Target, a nuclear transport factor 2 family protein from Bacteroidota: MVETKIKEIWETYRACWSEANTAGRENKLNQIIAEDFEFYDPNIDLDGSQKLSDYMAQFQKDFPDCTFTITDFMIHHDRSLAHWDMVNSDKEVVGNGSDFAFYSDGKLKAVSSFFKES
Starting binder, a 65-residue minibinder: MRRLRRLVRQAAWLIRWSFMYVRFLIAEGASDEEIEAAIRRARRFFRRQLRRIRRERRRERREER

A model of the two together, with the target as the first chain:
């Protein structure tokens, strides 16, 4: 997969975590997420774009003034590693971590999210 | 020291994320058993973070002598 396509998919994915319009978020996710998509963080595993969209909505309820910014993005062999900061409305970094992702057939196939604890 | 403050800040958002997961399960209609298990996991995680903070405070006190 071409690296510019991977960057486009990831930016769309990242933006969905801040997209409050449910129909718009779901439409974008349906365009970039594989049918057999899997997501993991330290608490959850989930599959499919609908469950992911619902989880993103819950994030927005619980962290209403927070967004994710990408501080580094690396690609090789249809995989990406994104380092991110979670930033509040005062521009403070309140959390950070890294997401490892796989891509296949022009789609985001899987994401594993890791949180920095110290 | 900056190290303790950073540890506390990271513990706080991670605990908040753990309870966001509990609220997600409730909103999705998860079973009482799933919700209770998620709450127990969040409590164990909280206790682990508290132990890490206490350890760092003891280390800083030794360094201040």
């Amino acid at each position: 997969m071409v690296e510019t396509k991977i960057k486009e998919i990831w930016e769309t994915y990242r933006a969905c975590w801040s997209e409050a319009n449910t129909a718009g978020r779901e439409n974008k996710l349906n365009q970039i997420i594989a049918e057999d998509f899997e997501f993991y963080d330290p608490n959850i595993d989930l599959d499919g774009s609908q469950k992911l969209s619902d989880y993103m909505a819950q994030f927005q309820k619980d962290f209403p003034d927070c967004t994710f910014t990408i501080t580094d993005f690396m690609i090789h062999h249809d995989r990406s590693l994104a380092h991110w900061d979670m930033v509040n409305s005062d521009k403070e970094v309140v959390g950070n971590g890294s997401d490892f992702a796989f891509y296949s057939d022009g789609k985001l196939k899987a994401v594993s999210s890791f949180f920095k604890e110290s | 020291m900056r190290r303790l403050r950073r540890l506390v800040r990271q513990a706080a958002w991670l605990i908040r994320w753990s309870f966001m997961y509990v609220r997600f399960l409730i909103a999705e209609g998860a079973s009482d058993e799933e919700i209770e298990a998620a709450i127990r996991r969040a409590r164990r995680f909280f206790r682990r973070q508290l132990r890490r903070i206490r350890r760092e405070r003891r280390r800083e006190r030794r360094e201040e002598r």

The structures and the outcomes here are all computed from predicted interfaces; nothing has been measured, and whether any design really binds is unknown.

Where does the binder sit? Its first helix carries most of the modelled contacts. Near the start of that helix, Gln10 meets the target's Glu117 and Ser118. Further along, Trp13 lies against Trp84, Met86, Val94, Gly95 and Phe115 on the target's strands. Trp17 and Met20 face an aromatic patch that includes target Tyr55, Phe59 and Phe63, with Arg16 and Arg23 close to Asp62. Tyr21 and Phe24 reach target Asn43 and Ile44, and Phe24 also touches Asp54, Tyr55 and Gln58. The binder's second helix adds polar contacts, chiefly from Arg52 to target Glu117. This starting design is the first baseline, and each candidate is compared with the best design so far.

### L14Y and R16W

Two neighbours on helix 1 become large aromatics. Is the L14Y, R16W candidate better, worse or a tie? Worse, and by a wide predicted margin. In the baseline, Leu14 packs against target Phe115 and Glu117, while Arg16 hydrogen-bonds to the backbone of Asp62 and lies on Phe63. The candidate has no reliable modelled placement, so its new contacts can't be read. One likely factor is that Trp16 lacks arginine's charge. The baseline stays put.

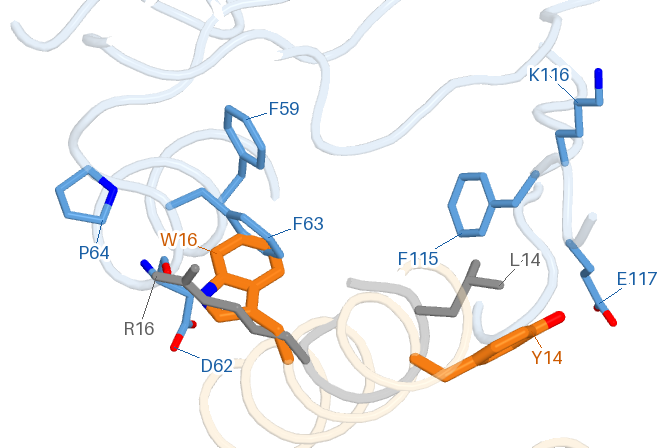
L14Y and R16W, laid onto the earlier design's pose near target Phe63, Phe115 and Glu117, with old side chains gray, new ones orange and target residues blue. Here and below, any dashes link polar atoms that lie close in one sampled model; the text goes by what most predictions agree on, which may be fewer bonds.

### M20T, F24Y and E64A

Does the M20T, F24Y, E64A candidate bind the target less well than the baseline? Yes, less well, by prediction. Met20 touches target Tyr55, Gln58, Phe59, Asp62 and Phe63; Thr20 keeps only Gln58 and Asp62, though it gains a hydrogen bond to Asp62. Tyr24 holds the same four neighbours as Phe24, and position 64 has no steady contact either way. Gln10 also loses its touch on Ser118. The smaller Thr20 gives up greasy contact, but the three swaps can't be separated here.

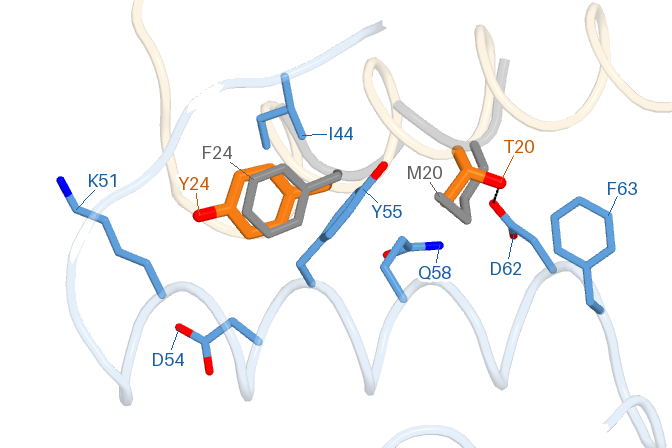
F24Y and M20T beside target Ile44, Asp54, Tyr55, Gln58 and Asp62.

### M20R and R23N

Could M20R and R23N together strengthen the binder's hold on the target? No, they likely weaken it a great deal. Baseline Met20 sits among target Tyr55, Phe59 and Phe63, and Arg23 forms a salt bridge with Asp62. The model can't place this candidate with any confidence, so the cause stays open. A plausible cost is that neutral Asn23 can't pair with Asp62's negative charge.

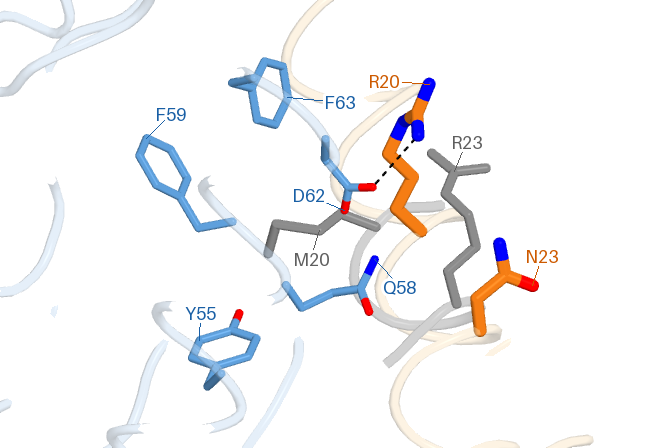
M20R and R23N near target Tyr55, Gln58, Phe59, Asp62 and Phe63.

### L14Q, W17M and M20T

How would you tag the L14Q, W17M, M20T candidate: better, worse or a tie? Better, the model predicts. Gln14 keeps Leu14's contacts with target Phe115 and Glu117 and adds a side-chain hydrogen bond to the backbone of Lys116. Met17 loses Trp17's hydrogen bonds to Asp41 and Tyr55, yet still packs on Tyr55, Phe59, Phe63 and Phe115. Thr20 trades aromatic contacts for a hydrogen bond to Asp62. Polar side chains may suit the polar neighbours at 14 and 20, though no swap is isolated. All three carry forward into a new baseline.

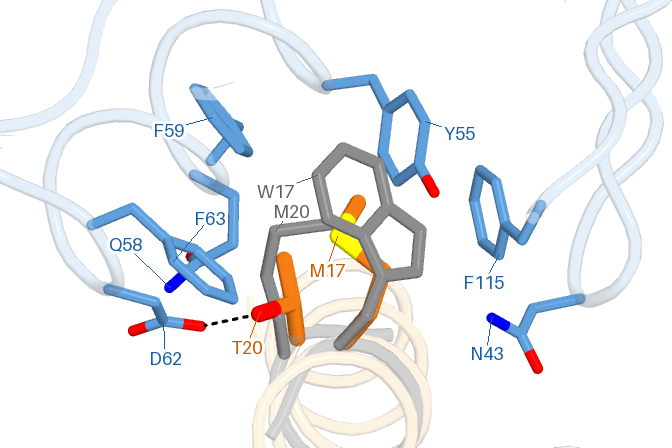
W17M and M20T among target Tyr55, Gln58, Phe59, Asp62, Phe63 and Phe115.

### R16V, M17N and Y21L

Does the R16V, M17N, Y21L candidate bind less well than this new baseline? Yes, far less well, according to the prediction. The baseline has Arg16 bonded to the backbone of target Asp62, Met17 on four aromatic residues, and Tyr21 against Asn43 and Ile44. No dependable pose emerges for the candidate, so what replaces these contacts is unknown. Polar Asn17 looks a poor match for aromatic neighbours, and Val16 can neither carry charge nor hydrogen-bond through its side chain.

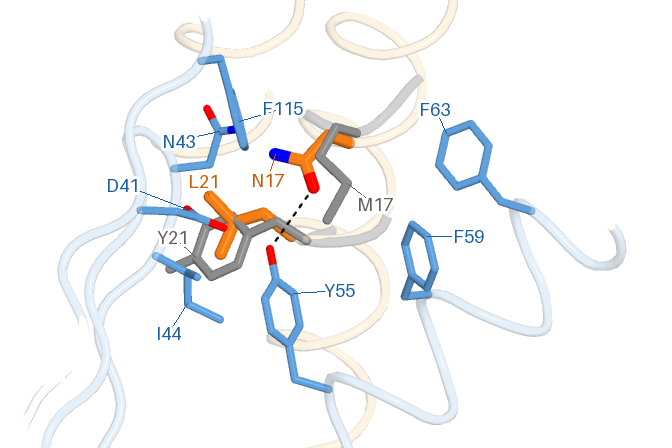
M17N and Y21L near target Asn43, Ile44, Tyr55, Phe59, Phe63 and Phe115.

### W13Q, R16N and Y21T

Could W13Q, R16N and Y21T improve the predicted grip? No, they likely reduce it sharply. Trp13 spans target Trp84, Met86, Val94, Gly95 and Phe115; Gln13 keeps only Val94 of these and picks up Phe63. Asn16 still touches Phe63 but loses the bond to Asp62's backbone. Thr21 keeps Asn43 and Ile44 and even gains a hydrogen bond to Tyr55. The likeliest reason is the loss of Trp13's broad aromatic surface, with Arg16's lost bond a second suspect.

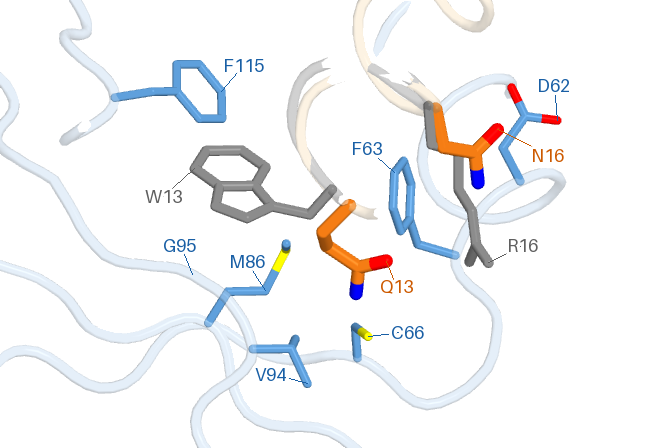
W13Q and R16N near target Asp62, Phe63, Met86, Val94, Gly95 and Phe115.

### L7F and F24I

Better, worse or a tie for the L7F, F24I candidate? Worse, with a large predicted drop. Leu7 has only marginal contact with target Glu117 and Ser118 in the baseline, whereas Phe24 packs on Ile44, Asp54, Tyr55 and Gln58. The candidate's pose is too uncertain to compare contact by contact. Ile24 is smaller and has no aromatic ring, which may matter beside Tyr55, but L7F can't be ruled out as a cause.

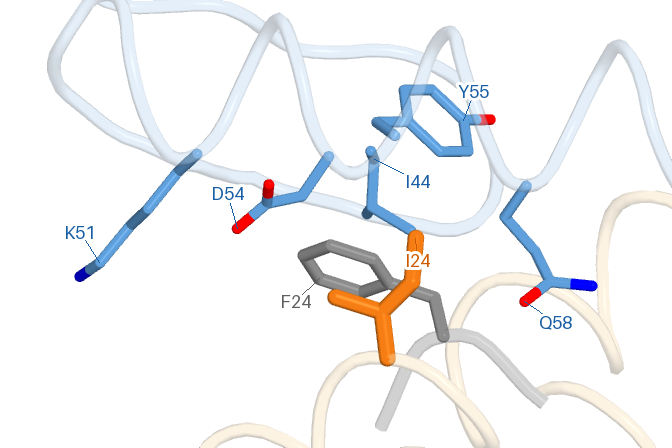
F24I beside target Ile44, Lys51, Asp54, Tyr55 and Gln58.

### W13M, M17R and R52N

Does the W13M, M17R, R52N candidate bind the target less well than the baseline? Yes, much less well, by prediction. Met13 touches only Phe63 and Val94, leaving behind the target's Trp84, Met86, Gly95 and Phe115. Arg17 keeps Phe63 and Phe115 but drops Tyr55 and Phe59. On helix 2, Asn52 loses Arg52's salt bridge with target Glu117 and is left with a marginal touch. Each swap gives something up, and the smaller, non-aromatic residue at 13 is probably part of the cost.

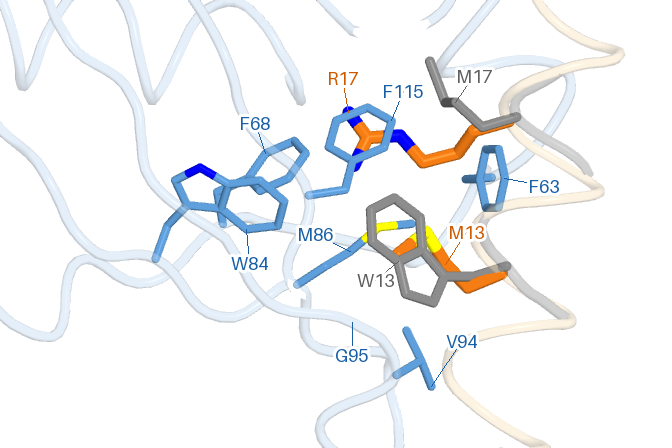
M17R and W13M near target Phe63, Trp84, Met86, Val94, Gly95 and Phe115.

### Q10T and Q14A

Could Q10T and Q14A raise the predicted affinity? No, they likely lower it substantially. Baseline Gln10 hydrogen-bonds to target Asn96 and to the backbone of Lys116, and packs on Glu117 and Ser118; Thr10 keeps only the Glu117 packing. Ala14 has no lasting contact, so Gln14's own bond to the Lys116 backbone goes too. Both replacements are shorter, and Ala has no polar side-chain group at all, which fits the lost hydrogen bonds.

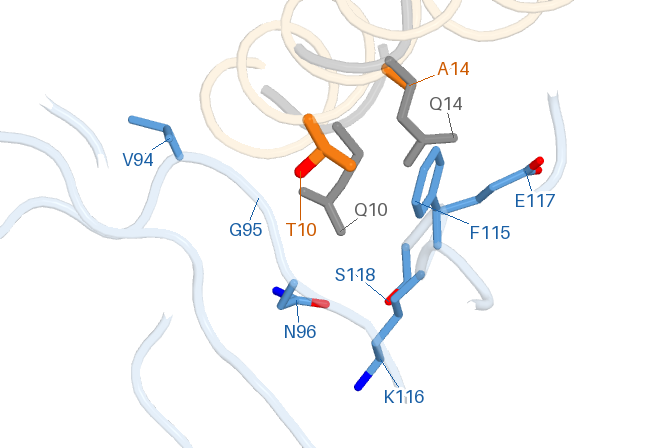
Q10T and Q14A near target Asn96, Phe115, Lys116, Glu117 and Ser118.

### R9K, R16N and S18D

How does the R9K, R16N, S18D candidate compare: better, worse or a tie? Worse, by a large computed margin. In the baseline, Arg9 packs on target Val94, Arg16 holds the Asp62 backbone and Phe63, and Ser18 only grazes Asn43. The new arrangement can't be modelled with confidence, so no single swap can be blamed. Asn16 is shorter than arginine and uncharged, a reasonable suspect.

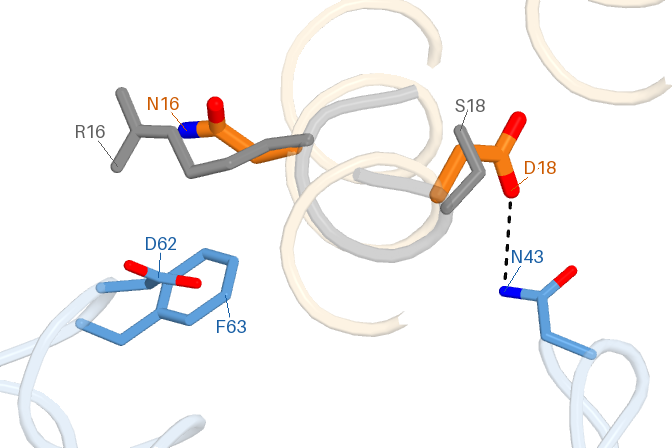
R16N and S18D near target Asn43, Asp62 and Phe63.

### F24L, A27L and E28Q

Does the F24L, A27L, E28Q candidate bind less well than the baseline? Yes, far less well, the model expects. Leu24 keeps target Asp54, Tyr55 and Gln58 but loses Ile44. Leu27 is as marginal against Gln58 as Ala27 was. Gln28 replaces a like-charge clash with Asp54 by a hydrogen bond, which looks helpful on paper. Elsewhere, Trp13 loses Val94 and Arg23 loses Gln58. Losing the aromatic ring at 24 may outweigh any gain at 28, though the contacts alone don't account for so large a drop.

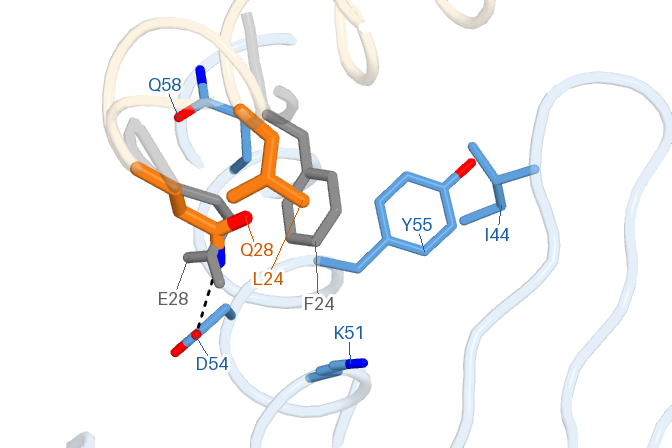
F24L and E28Q beside target Ile44, Lys51, Asp54, Tyr55 and Gln58.

### Q10E and Y21A

Could Q10E and Y21A strengthen the binder's hold? Yes, they likely do. Glu10 gives up the bonds to target Asn96 and the Lys116 backbone, but gains hydrogen bonds to Ser118, both side chain and backbone, while still packing on Glu117 and Ser118. Ala21 keeps Asn43 and loses Ile44. Meanwhile Phe24 adds Leu46 and Lys51, and the binder's Leu25 reaches Ile44. Perhaps the smaller residue at 21 makes room for these neighbours; the pair isn't separated. Both swaps join the earlier three in the new baseline.

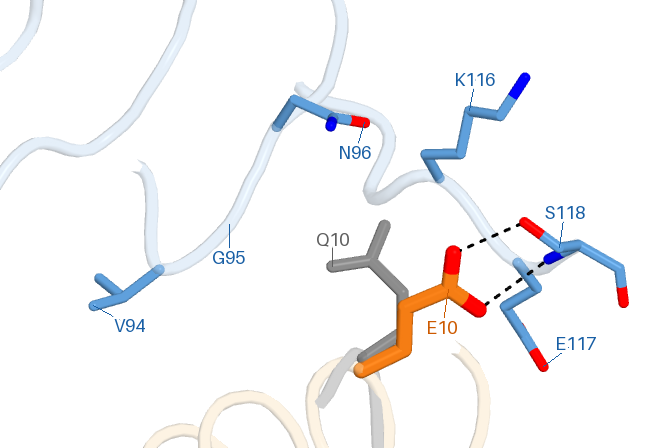
Q10E near target Asn96, Lys116, Glu117 and Ser118.

### R23I and R52Y

Is the R23I, R52Y candidate better, worse or a tie against the updated baseline? Worse, and strongly so by prediction. Ile23 still packs on target Gln58 but loses the salt bridge with Asp62. Tyr52 has no steady contact, where Arg52 paired with Glu117 and bonded to the backbone of Ser118. Glu10's contacts with Glu117 and Ser118 weaken as well. The simplest inference is charge: two positive residues facing acidic ones are gone.

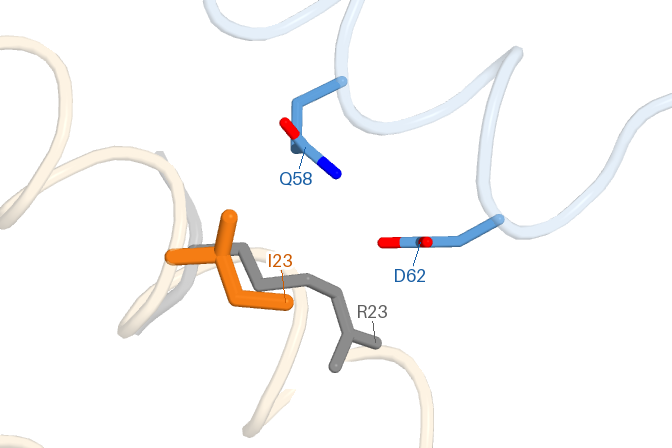
R23I near target Gln58 and Asp62.

### R6I, M17Y and R52S

Does the R6I, M17Y, R52S candidate bind less well than the baseline? Yes, less well, by prediction. Tyr17 keeps all of Met17's aromatic contacts and adds hydrogen bonds to target Asp41 and Tyr55. At the other end, Ile6 loses Arg6's hydrogen bond to Ser118, and Ser52 loses the salt bridge with Glu117. The two lost arginines probably cost more than Tyr17 returns, though the swaps aren't tested apart.

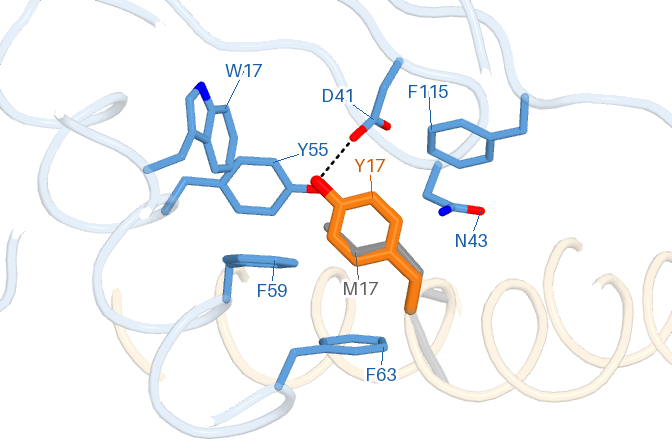
M17Y near target Asp41, Asn43, Tyr55, Phe59, Phe63 and Phe115.

### E10M and R52Y

Could E10M and R52Y improve predicted binding? No, they likely reduce it. Met10 still packs on target Glu117 but loses Glu10's hydrogen bonds to Ser118. Tyr52 only grazes Glu117, without the salt bridge or the bond to Ser118's backbone. Met10 can't replace the polar contacts of glutamate, nor Tyr52 the charge of arginine, so both may contribute.

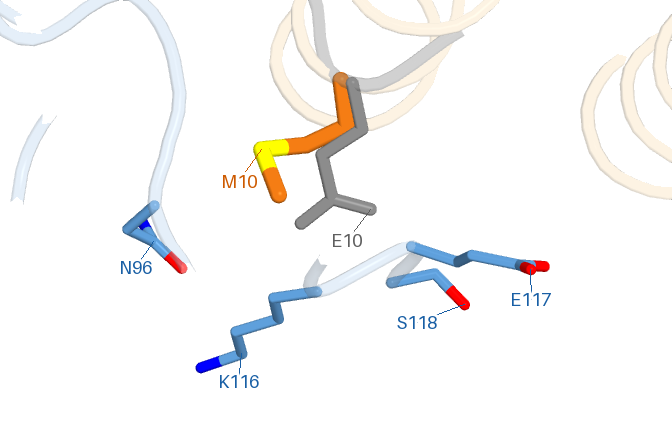
E10M near target Asn96, Lys116, Glu117 and Ser118.

### Q14E and F24Y

What tag fits the Q14E, F24Y candidate: better, worse or a tie? Worse, by a wide predicted margin. Glu14 still packs on target Phe115, but it loses the bond to Lys116's backbone and brings a negative charge close to Glu117. Tyr24 keeps most of Phe24's contacts, losing only Lys51. Arg48 on helix 2 also loses its salt bridge with Glu117. Like-charge repulsion at 14 is a plausible reason, with F24Y an unresolved partner.

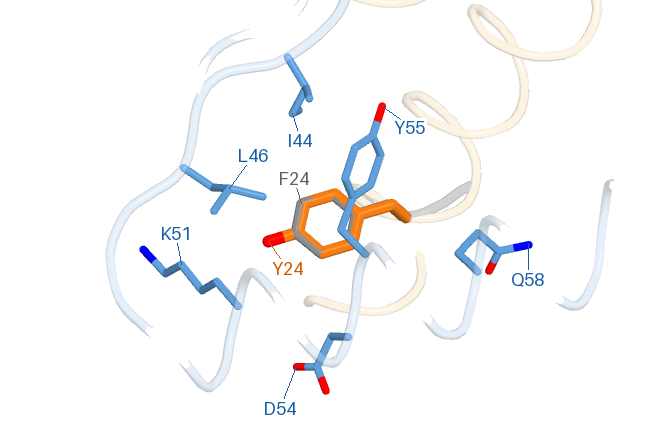
F24Y beside target Ile44, Leu46, Lys51, Asp54, Tyr55 and Gln58.

### R23W and R48P

Does the R23W, R48P candidate bind the target less well than the baseline? Yes, far less well, the prediction says. Trp23 packs on target Gln58 but can't form Arg23's salt bridge with Asp62. Pro48 loses the salt bridge with Glu117 and has no steady contact. Contacts made by Gln14, Met17 and Thr20 thin out too. Two charge pairs vanish, and proline tends to disrupt a helix, so either swap could be responsible.

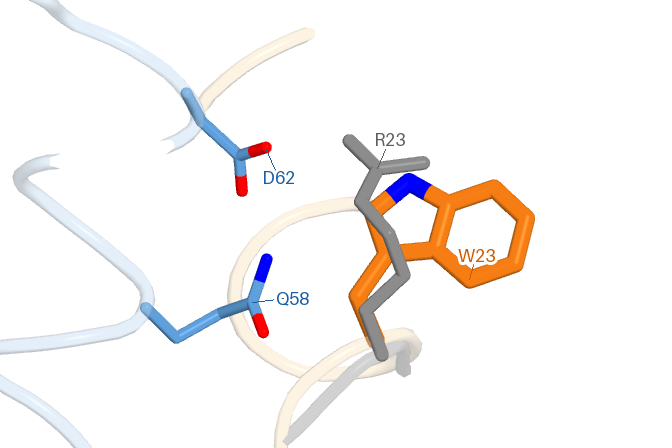
R23W near target Gln58 and Asp62.

### R9I, R23H and F24I

Could R9I, R23H and F24I give a tighter predicted complex? No, they likely loosen it. Ile9 still packs on target Val94. His23 gains a hydrogen bond to Gln58 but loses the salt bridge with Asp62. Ile24 drops Leu46 and Lys51 while keeping Ile44, Asp54, Tyr55 and Gln58. The missing charge pair at 23 and the smaller side chain at 24 are both fair suspects.

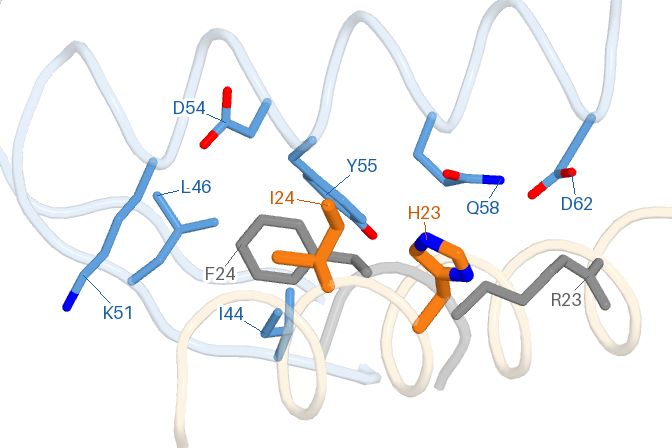
F24I and R23H near target Ile44, Leu46, Lys51, Tyr55, Gln58 and Asp62.

### The overall best

The best design is therefore the Q10E, Y21A candidate, which also carries L14Q, W17M and M20T. It is predicted to bind far better than the starting design.

Final binder: MRRLRRLVREAAWQIRMSFTAVRFLIAEGASDEEIEAAIRRARRFFRRQLRRIRRERRRERREER

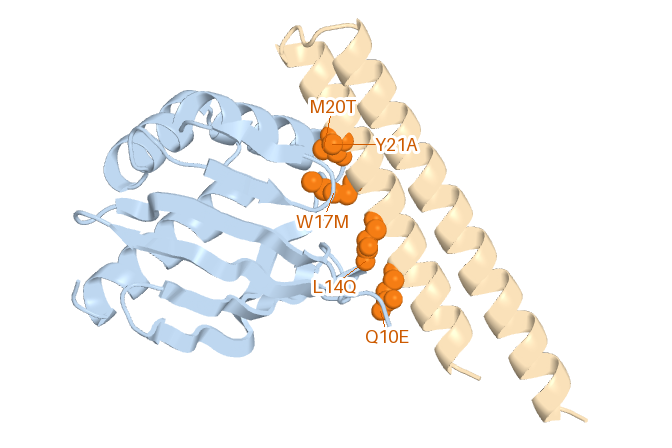
The whole final complex, with the target pale blue, the binder pale orange and the side chains that differ from the start shown as orange spheres.

### What this target wants from a binder

The predictions favor a first helix with a few large hydrophobic anchors framed by well-placed polar and charged groups. Since every candidate combines swaps, these lessons are tendencies, not proofs.

Position 13 favors Trp, which covers the target's Trp84, Met86, Gly95 and Phe115; Gln and Met both appear only in much weaker candidates. Position 24 favors Phe, since every candidate with Tyr, Ile or Leu there falls behind. Position 17 sits among aromatic residues, where Met does well; Asn, Arg and Tyr all come in losing sets, although Tyr's own contacts look good.

Arginine is favored at 16 and 23, beside target Asp62, and no replacement tried at either position comes out ahead. Arg52, and probably Arg48, serve the same purpose opposite Glu117.

Smaller or polar residues fit between these anchors. Gln14 reaches the Lys116 backbone, while Ala and Glu there coincide with large losses. Glu10 bonds to Ser118, and Thr20 to Asp62, though Thr20 appears in both a weaker and a stronger candidate. Ala21 belongs to the best design, but its own share is unknown.

What should you avoid? Trimming the Trp13 or Phe24 anchors, removing arginines that face Asp62 or Glu117, and adding negative charge at 14 beside Glu117. One question stays open: Glu28 sits close to the like-charged Asp54, and its replacement by Gln was tried only alongside F24L and A27L.